# Nanobody substitutions against ferrous iron transport protein A

The target is ferrous iron transport protein A from Pseudomonadota.

Target sequence: MRSLASLKAGQTGTVSGFTREDIVTQRLMQLGVLEGATVDVVRRAPAGDPIEIRILGYMLSLRTAEAETILIDPLDPT

Starting nanobody, numbered sequentially along the chain: DVQLVESGGGLVQPGGSLRLSCAASGDVSSIIIMGWYRQAPGKQRELVATIATKGPIYYADSVKGRFTISRDNAKNTVYLQMNSLRPEDTAVYYCNAIGPIEEYGVDDYWGQGTLVTVSS

This is the structural model for those sequences.
């Protein structure tokens, strides 16, 4: 099981859960980061933070700490 | 703009059932997620269930197996079927909708809330 933070730009995954339950992950769920949702990593800043993703047809910018809470089943083999 | 109207709340005995409805109107084509939240007196609002346009459904652990969220796309209405109700389900239930702003960000839309009381 990988976190969203481990995906490279251009990779896609399906949200499978979260590493914890707190106010950060509740906000992510509110924004559509839900088990079963497809996430595309669009871009990563050179420092690795922020991570820009496409989810449910719109864009979010995540800090690495937020992306690390999101568990992913990768769809794109590398 | 989106308007959300909740209905279906009321007083029910433990073990009973209620069905909440949330009708969306206005610019409903922009909505991508709808969900139910609840807030008990003196507590923070908590996520109960969400449903995305293309199918992911989430339930809080406290309601899994008892609550079912569903959507009628023709009516732009989301339902929460609440079965096996318990006193701890007593709260004001709020409907939420999320619609993205074209370039970035989201608009949050909230209903006024509907009270569910589970008590004998």
């Amino acid at each position: 099981m990988r976190s969203l933070a481990s995906l490279k730009a251009g990779q896609t995954g399906t949200v499978s859960g979260f590493t914890r339950e707190d106010i950060v992950t509740q906000r992510l769920m509110q924004l559509g980061v839900l088990e079963g949702a497809t996430v595309d990593v669009v871009r990563r800043a050179p420092a690795g933070d922020p991570i820009e993703i496409r989810i449910l047809g719109y864009m979010l910018s995540l800090r690495t700490a937020e992306a690390e809470t999101i568990l992913i089943d990768p769809l794109d083999p590398t | 703009d989106v308007q959300l109207v909740e209905s279906g709340g009321g007083l029910v005995q433990p073990g009973g059932s209620l069905r909440l409805s949330c009708a969306a109107s206005g610019d409903v084509s922009s909505i991508i997620i709808m969900g139910w939240y609840r807030q008990a007196p003196g507590k923070q609002r908590e996520l109960v269930a969400t449903i995305a346009t293309k199918g992911p459904i989430y339930y809080a652990d406290s309601v899994k197996g008892r609550f079912t969220i569903s959507r009628d796309n023709a009516k732009n209405t989301v339902y929460l079927q609440m079965n096996s109700l318990r006193p701890e389900d007593t709260a004001v239930y709020y409907c939420n909708a999320i619609g993205p702003i074209e370039e970035y960000g989201v608009d949050d839309y909230w209903g006024q809330g509907t009270l569910v009381t589970v008590s004998s």

All structures and binding effects here are computed, and none has been tested by experiment.

## 1. Asn96→Asp/Val106→Lys

The Asn96→Asp/Val106→Lys mutant is built from the starting nanobody and is predicted to be the weaker binder. Both substitutions add charge to CDR3, but neither design can be placed reliably on the target, so contacts offer no explanation. The starting design remains the parent, the best so far.

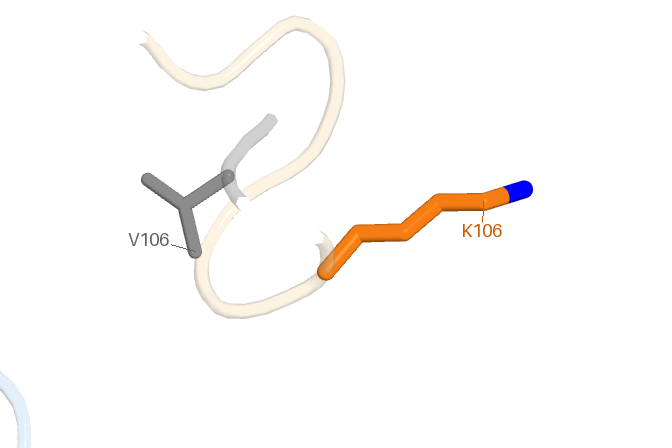
Val106→Lys, with the old side chain gray and the new one orange; target residues, blue in other close-ups, are too distant to appear. Throughout, dashed lines are the polar contacts of just the one model drawn; the text counts only contacts that most of the models share.

## 2. Pro56→Leu

Carrying Pro56→Leu, the nanobody is expected to bind better than the parent. A defined binding mode emerges, with the new CDR2 leucine resting against target Gly36 and Ala37. These small residues plausibly leave room for a projecting hydrophobic side chain, and removing proline may also free the loop's backbone. This mutant becomes the parent.

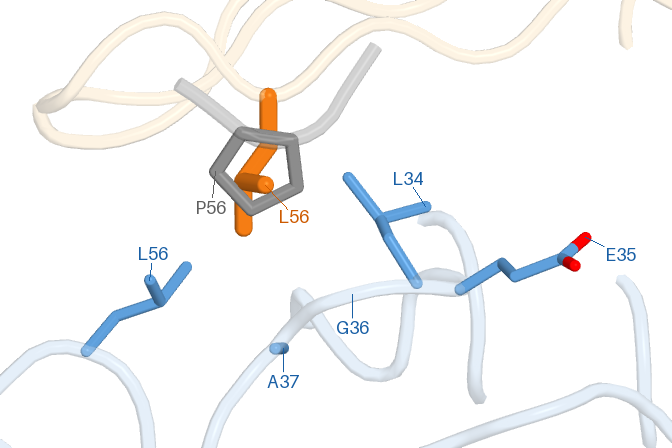
Pro56→Leu with target Leu34, Glu35, Gly36 and Ala37.

## 3. Ile33→Tyr/Asp108→Pro

Ile33→Tyr/Asp108→Pro greatly destabilizes the modeled complex. In the parent, CDR1 Ile33 lies against target Leu31, Gly32 and Leu56, while CDR3 Asp108 forms a salt bridge with target Arg27. The mutant has no dependable placement. Tyrosine may crowd the nonpolar patch, and proline removes the charge that pairs with arginine, so either could be responsible. The parent stays.

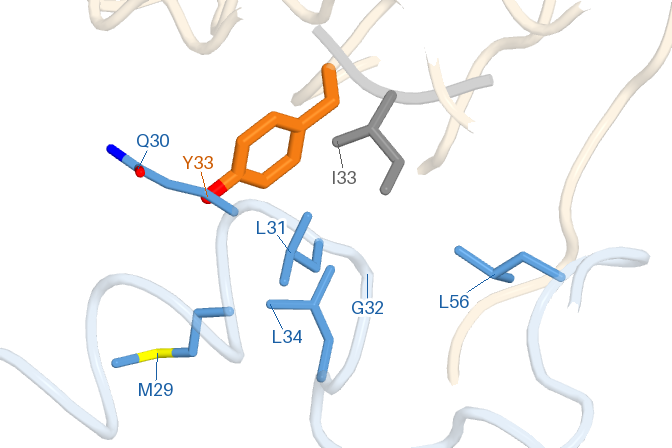
Ile33→Tyr with target Leu31, Gly32, Leu34 and Leu56.

## 4. Ile32→Val

Introducing Ile32→Val keeps the predicted affinity about the same. This CDR1 position touches target Tyr58 with either side chain, suggesting that isoleucine's extra carbon is dispensable. Elsewhere, CDR2 gains contacts with target Leu34 and Leu56, binder Ile33 loses those with target Leu31 and Gly32, and binder Asp61 moves away from the like-charged target Glu21. These shifts may cancel, and the substitution is not kept.

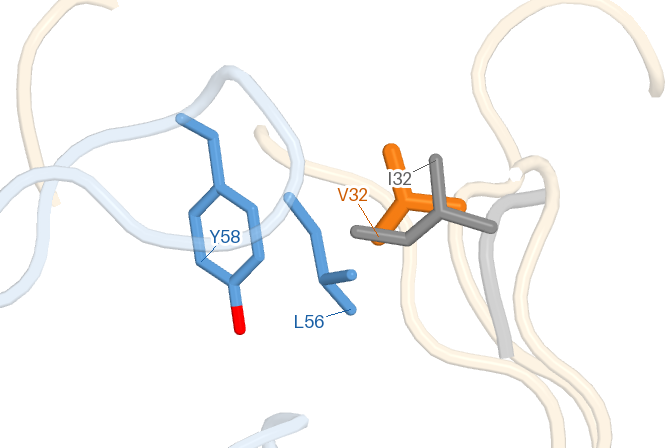
Ile32→Val with target Leu56 and Tyr58.

## 5. Leu56→Ser

Built from the parent, the Leu56→Ser mutant is predicted to be a much weaker binder. Its position on the target becomes uncertain. Small, polar serine probably cannot cover target Gly36 and Ala37 as leucine does, which suggests that the earlier gain involves leucine's side chain and not just the removal of proline. The binder keeps Leu56.

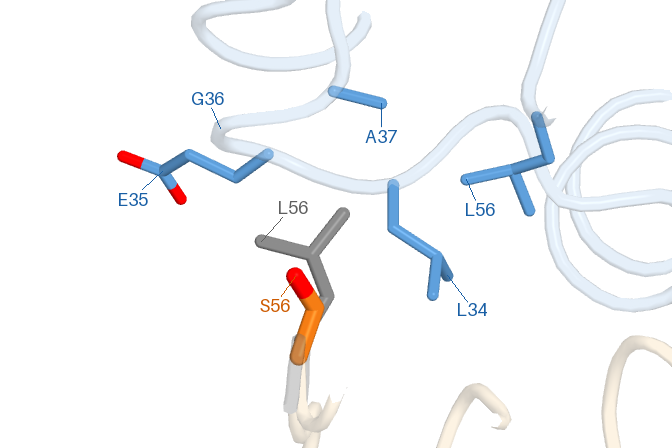
Leu56→Ser, overlaid on the parent's pose, with target Leu34, Gly36 and Ala37.

## 6. Asn96→Leu/Asp108→Gln

With Asn96→Leu/Asp108→Gln, the nanobody is computed to bind far worse than the parent. Binder Asn96 hydrogen-bonds to target Gln30 in the parent, and Asp108 pairs with target Arg27. Leucine's side chain cannot hydrogen-bond, and glutamine is neutral. The mutant finds no clear binding mode and is discarded. Both mutants lacking Asp108 fare badly, hinting that the salt bridge matters, though neither isolates it.

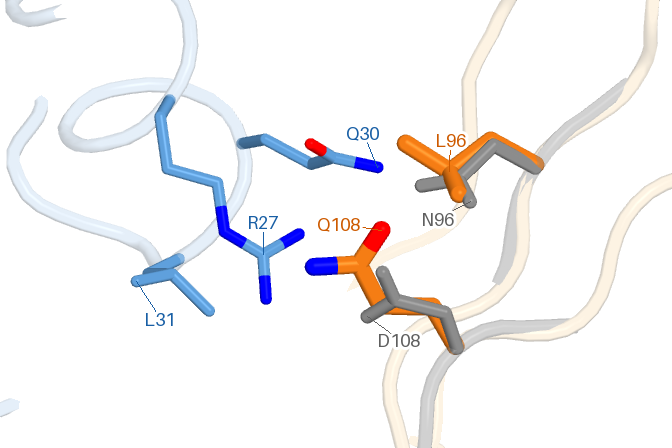
Asn96→Leu/Asp108→Gln, overlaid on the parent's pose, with target Arg27, Gln30 and Leu31.

## 7. Tyr104→Trp

Tyr104→Trp leaves the predicted stability of the complex essentially unchanged. The parent's CDR3 tyrosine hydrogen-bonds to target Arg43 and Glu52 and lies against Glu52 and Met59. Tryptophan gives up the hydrogen bonds but extends the contact along the target strand to Leu60 and Ser61. Broader packing seems to offset the polar loss. The parent is retained.

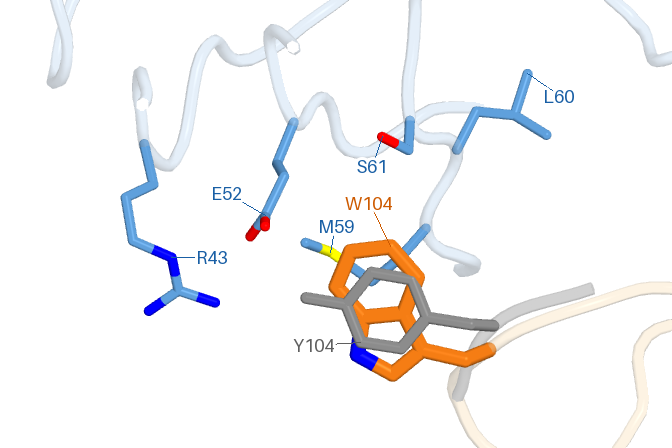
Tyr104→Trp with target Arg43, Glu52, Met59, Leu60 and Ser61.

## 8. Ile33→Val

Introducing Ile33→Val raises the computed affinity. Isoleucine sits against target Leu31, Gly32 and Leu56, whereas the shorter valine only grazes these and Gln30. Meanwhile, binder Leu56 gains a contact with target Leu34. Less bulk in CDR1 may let the neighboring CDR2 settle more closely. Val33 is carried forward.

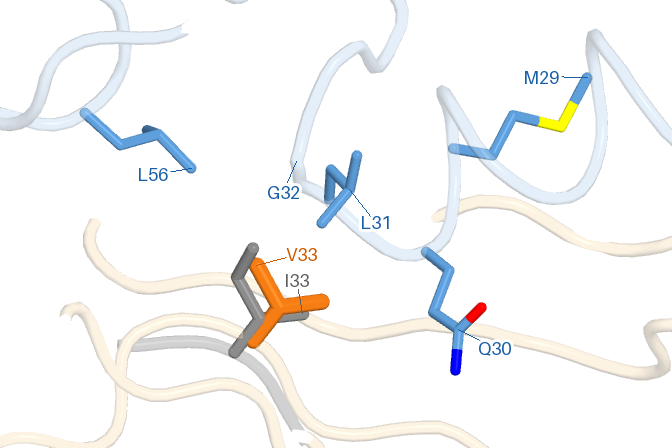
Ile33→Val with target Gln30, Leu31, Gly32 and Leu56.

## 9. Tyr58→Ser/Tyr104→Ala

The Tyr58→Ser/Tyr104→Ala mutant is by far the weaker binder in the prediction. In the parent, CDR2 Tyr58 meets target Met29, and Tyr104 engages target Arg43, Glu52 and Met59. With both rings removed, no convincing complex forms. Lost packing surface is a likely cause, although each position's share is unknown. Neither substitution is kept.

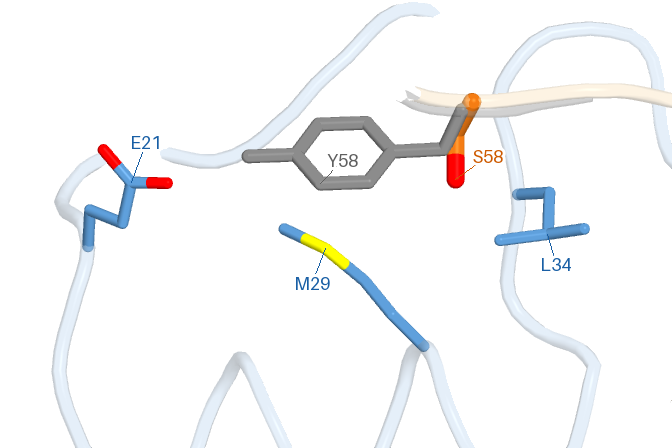
Tyr58→Ser, overlaid on the parent's pose, with target Glu21, Met29 and Leu34.

## 10. Asn96→Tyr/Tyr104→Val

Carrying Asn96→Tyr/Tyr104→Val, the nanobody is predicted to bind better than the parent. Binder position 96 still touches target Gln30 but loses its hydrogen bond, and framework Tyr37 now supplies one. Binder Val104 forgoes the bonds to target Arg43 and Glu52 and lies along Met59, Leu60 and Ser61.

Next to it, binder Gly105 gains a backbone-to-backbone hydrogen bond with target Met59, while CDR2 Thr50 reaches target Leu34. Valine favors an extended backbone and may help CDR3 align with the target strand, but the gain belongs to the pair. Both enter the parent.

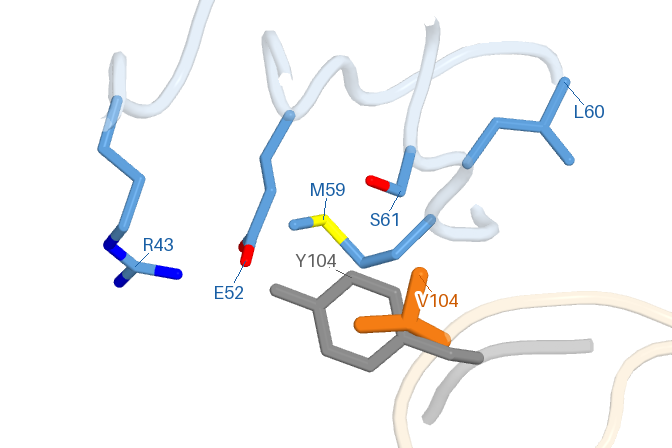
Tyr104→Val with target Arg43, Glu52, Met59, Leu60 and Ser61.

## 11. Ala52→Lys/Gly105→Arg

The computed outcome of Ala52→Lys/Gly105→Arg is a severely destabilized complex. The parent's Ala52, in CDR2, touches target Leu56, and its Gly105 bonds to the backbone of target Met59. Long, charged side chains probably fit poorly at one or both of these close approaches, and the mutant's orientation is unresolved. The parent stands.

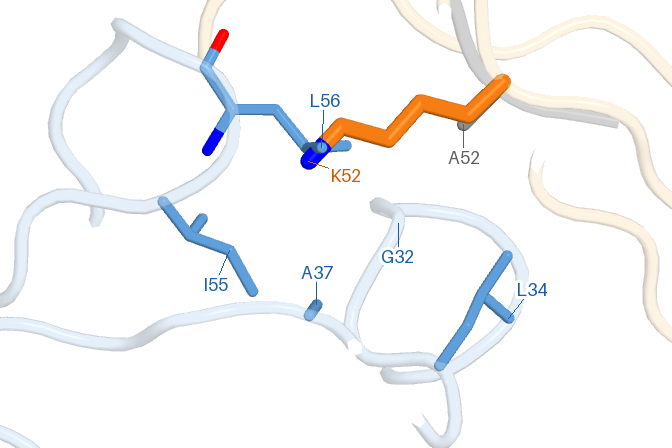
Ala52→Lys, overlaid on the parent's pose, with target Leu34, Ile55 and Leu56.

## 12. Tyr58→Asp

Introducing Tyr58→Asp into the binder sharply lowers its expected affinity. The ring that meets target Met29 gives way to a short carboxylate, and no reliable pose remains. Aspartate is a poor partner for methionine and might also be repelled by target Glu21. This time the loss traces to binder position 58 alone, and tyrosine stays.

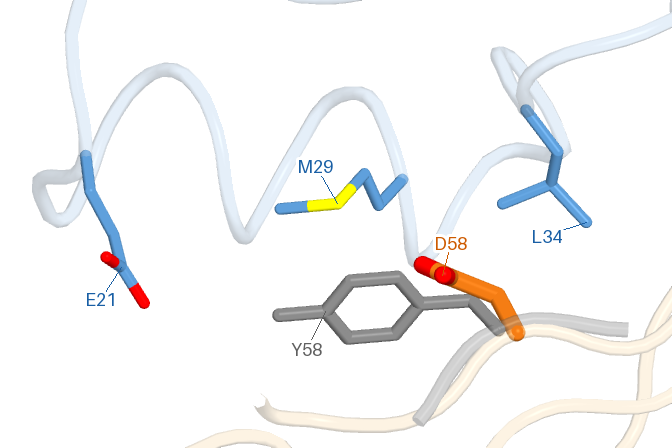
Tyr58→Asp, overlaid on the parent's pose, with target Glu21, Met29 and Leu34.

## 13. Thr50→Tyr/Tyr58→Phe

Made from the same parent, the Thr50→Tyr/Tyr58→Phe mutant is modeled as a far weaker binder. The original CDR2 residues contact target Leu34 and Met29, respectively, while the mutant cannot be positioned with confidence. Phenylalanine preserves the ring, so crowding at position 50 is a reasonable suspect, but the missing hydroxyl at 58 could also matter. Both are dropped.

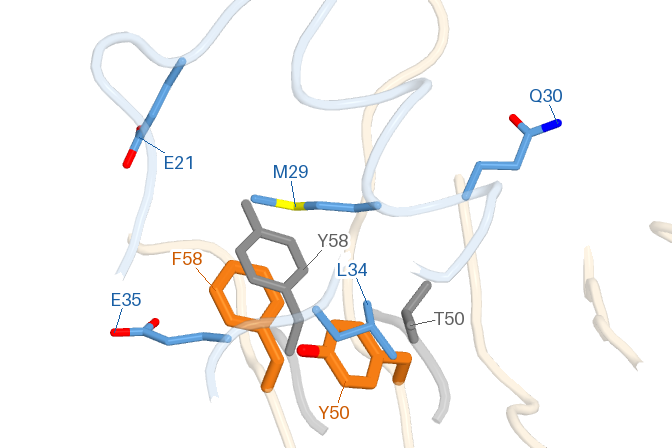
Thr50→Tyr/Tyr58→Phe with target Glu21, Met29, Gln30 and Leu34.

## 14. Glu103→Pro

With Glu103→Pro, the nanobody is expected to bind more tightly than the parent. Either residue only brushes target Met59, so contacts do not explain the gain. Proline may hold CDR3 in a shape suited to the adjacent strand contact, or losing the charge may help. Pro103 joins the parent.

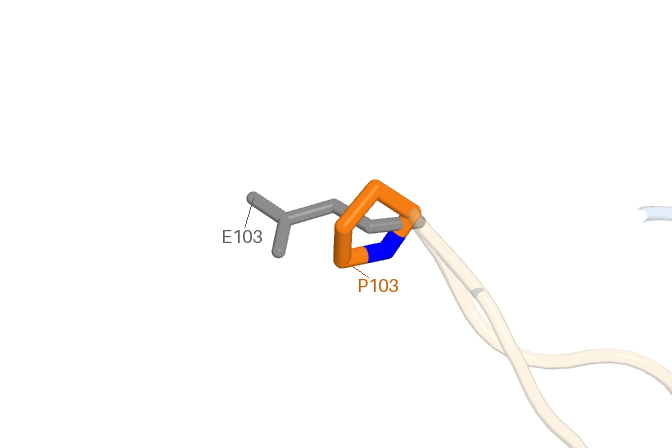
Glu103→Pro, with no target residue near enough to be drawn.

## 15. Tyr96→Gln

Tyr96→Gln is predicted to destabilize the complex. Both side chains contact target Gln30, so no lost partner accounts for the result. A rigid ring may offer this helix residue a better packing surface than flexible glutamine does. The binder retains Tyr96.

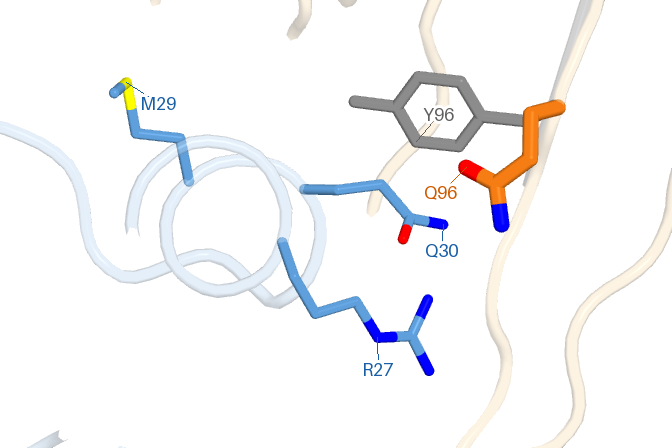
Tyr96→Gln with target Arg27, Met29 and Gln30.

## 16. Ile32→Val/Lys54→Asn

Introducing Ile32→Val/Lys54→Asn raises the modeled affinity. Binder Val32 keeps the contact with target Tyr58 and adds target Leu56. In CDR2, Lys54 has no lasting partner, whereas Asn54 also meets that leucine, and binder Ala52 regains contact with it. Ile32→Val alone is neutral in an earlier parent, which points toward Asn54 or the combination. Shorter, uncharged side chains may gather more easily around the leucine. Both are kept.

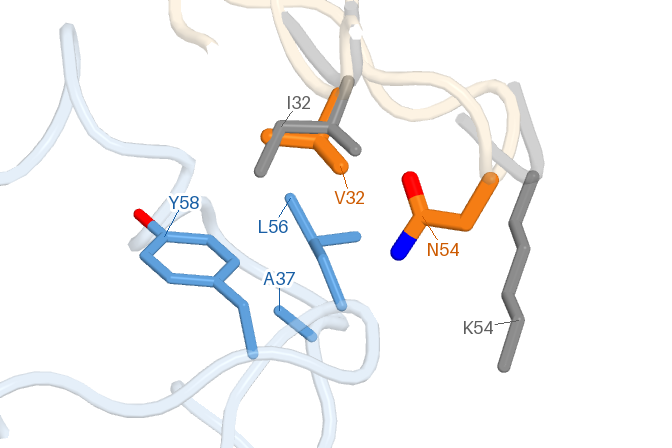
Ile32→Val/Lys54→Asn with target Ala37, Leu56 and Tyr58.

## 17. Val33→Ile/Gly105→Lys

The Val33→Ile/Gly105→Lys mutant is predicted to bind much more weakly than its parent. Binder Ile33 restores fuller contact with target Leu31, Gly32 and Leu56, but binder Val32 loses touch with target Leu56. Lys105 lacks glycine's backbone bond to target Met59 and finds no stable replacement. Losing that bond probably contributes, though isoleucine is already the poorer choice at 33 in mutant 8. The parent is retained.

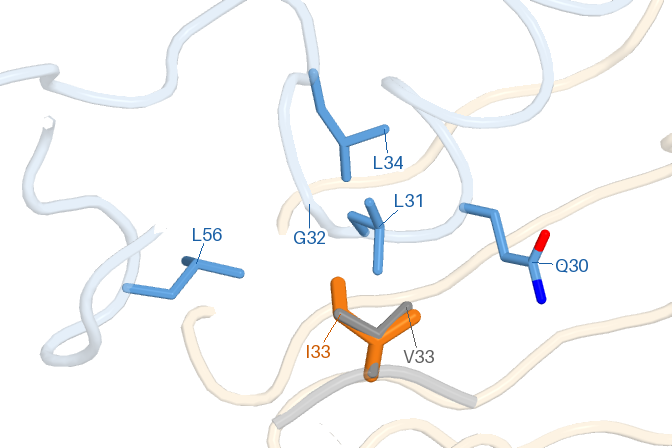
Val33→Ile with target Gln30, Leu31, Gly32 and Leu56.

## The best design and what the target favors

The best design is mutant 16, which carries Ile32→Val/Ile33→Val/Lys54→Asn/Pro56→Leu/Asn96→Tyr/Glu103→Pro/Tyr104→Val. It has a confidently modeled interface and is predicted to bind far better than the starting nanobody.

Final sequence: DVQLVESGGGLVQPGGSLRLSCAASGDVSSIVVMGWYRQAPGKQRELVATIATNGLIYYADSVKGRFTISRDNAKNTVYLQMNSLRPEDTAVYYCYAIGPIEPVGVDDYWGQGTLVTVSS

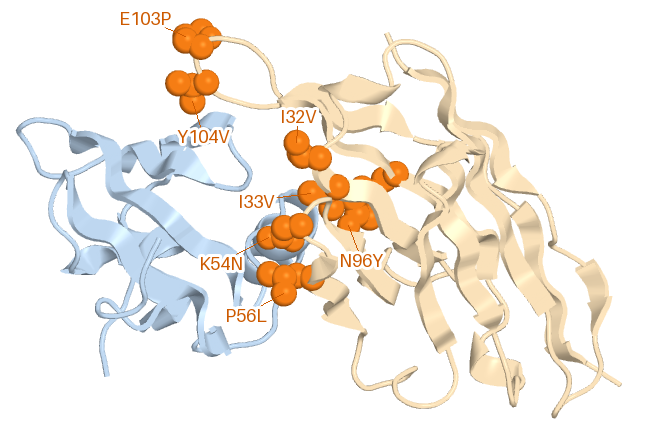
The final complex, with the target pale blue, the binder pale orange and side chains that differ from the start as orange spheres.

In CDR1 and CDR2, the predictions favor compact, uncharged residues around target Leu56: binder Val32, Val33, Ala52 and Asn54. They favor larger side chains nearby, with binder Leu56 covering target Leu34, Gly36 and Ala37, and binder Tyr58 against target Met29.

Along the target helix, the preferred design meets Gln30 with binder Tyr37 and Tyr96, and Arg27 with the acidic binder Asp108. Nonpolar CDR3 residues Ile98, Pro100 and Val106 together cover target Leu31 and Tyr58. Beside the target's Met59 strand, the predictions favor binder Pro103, Val104 and Gly105, which combine modest packing with a backbone hydrogen bond.

The clearest things to avoid are serine at binder position 56 and aspartate at 58, which suggests that both sites need nonpolar bulk. On the less certain evidence of paired substitutions, the predictions also disfavor large rings at 33 or 50, long basic side chains at 52 or 105, and loss of the negative charge at 108.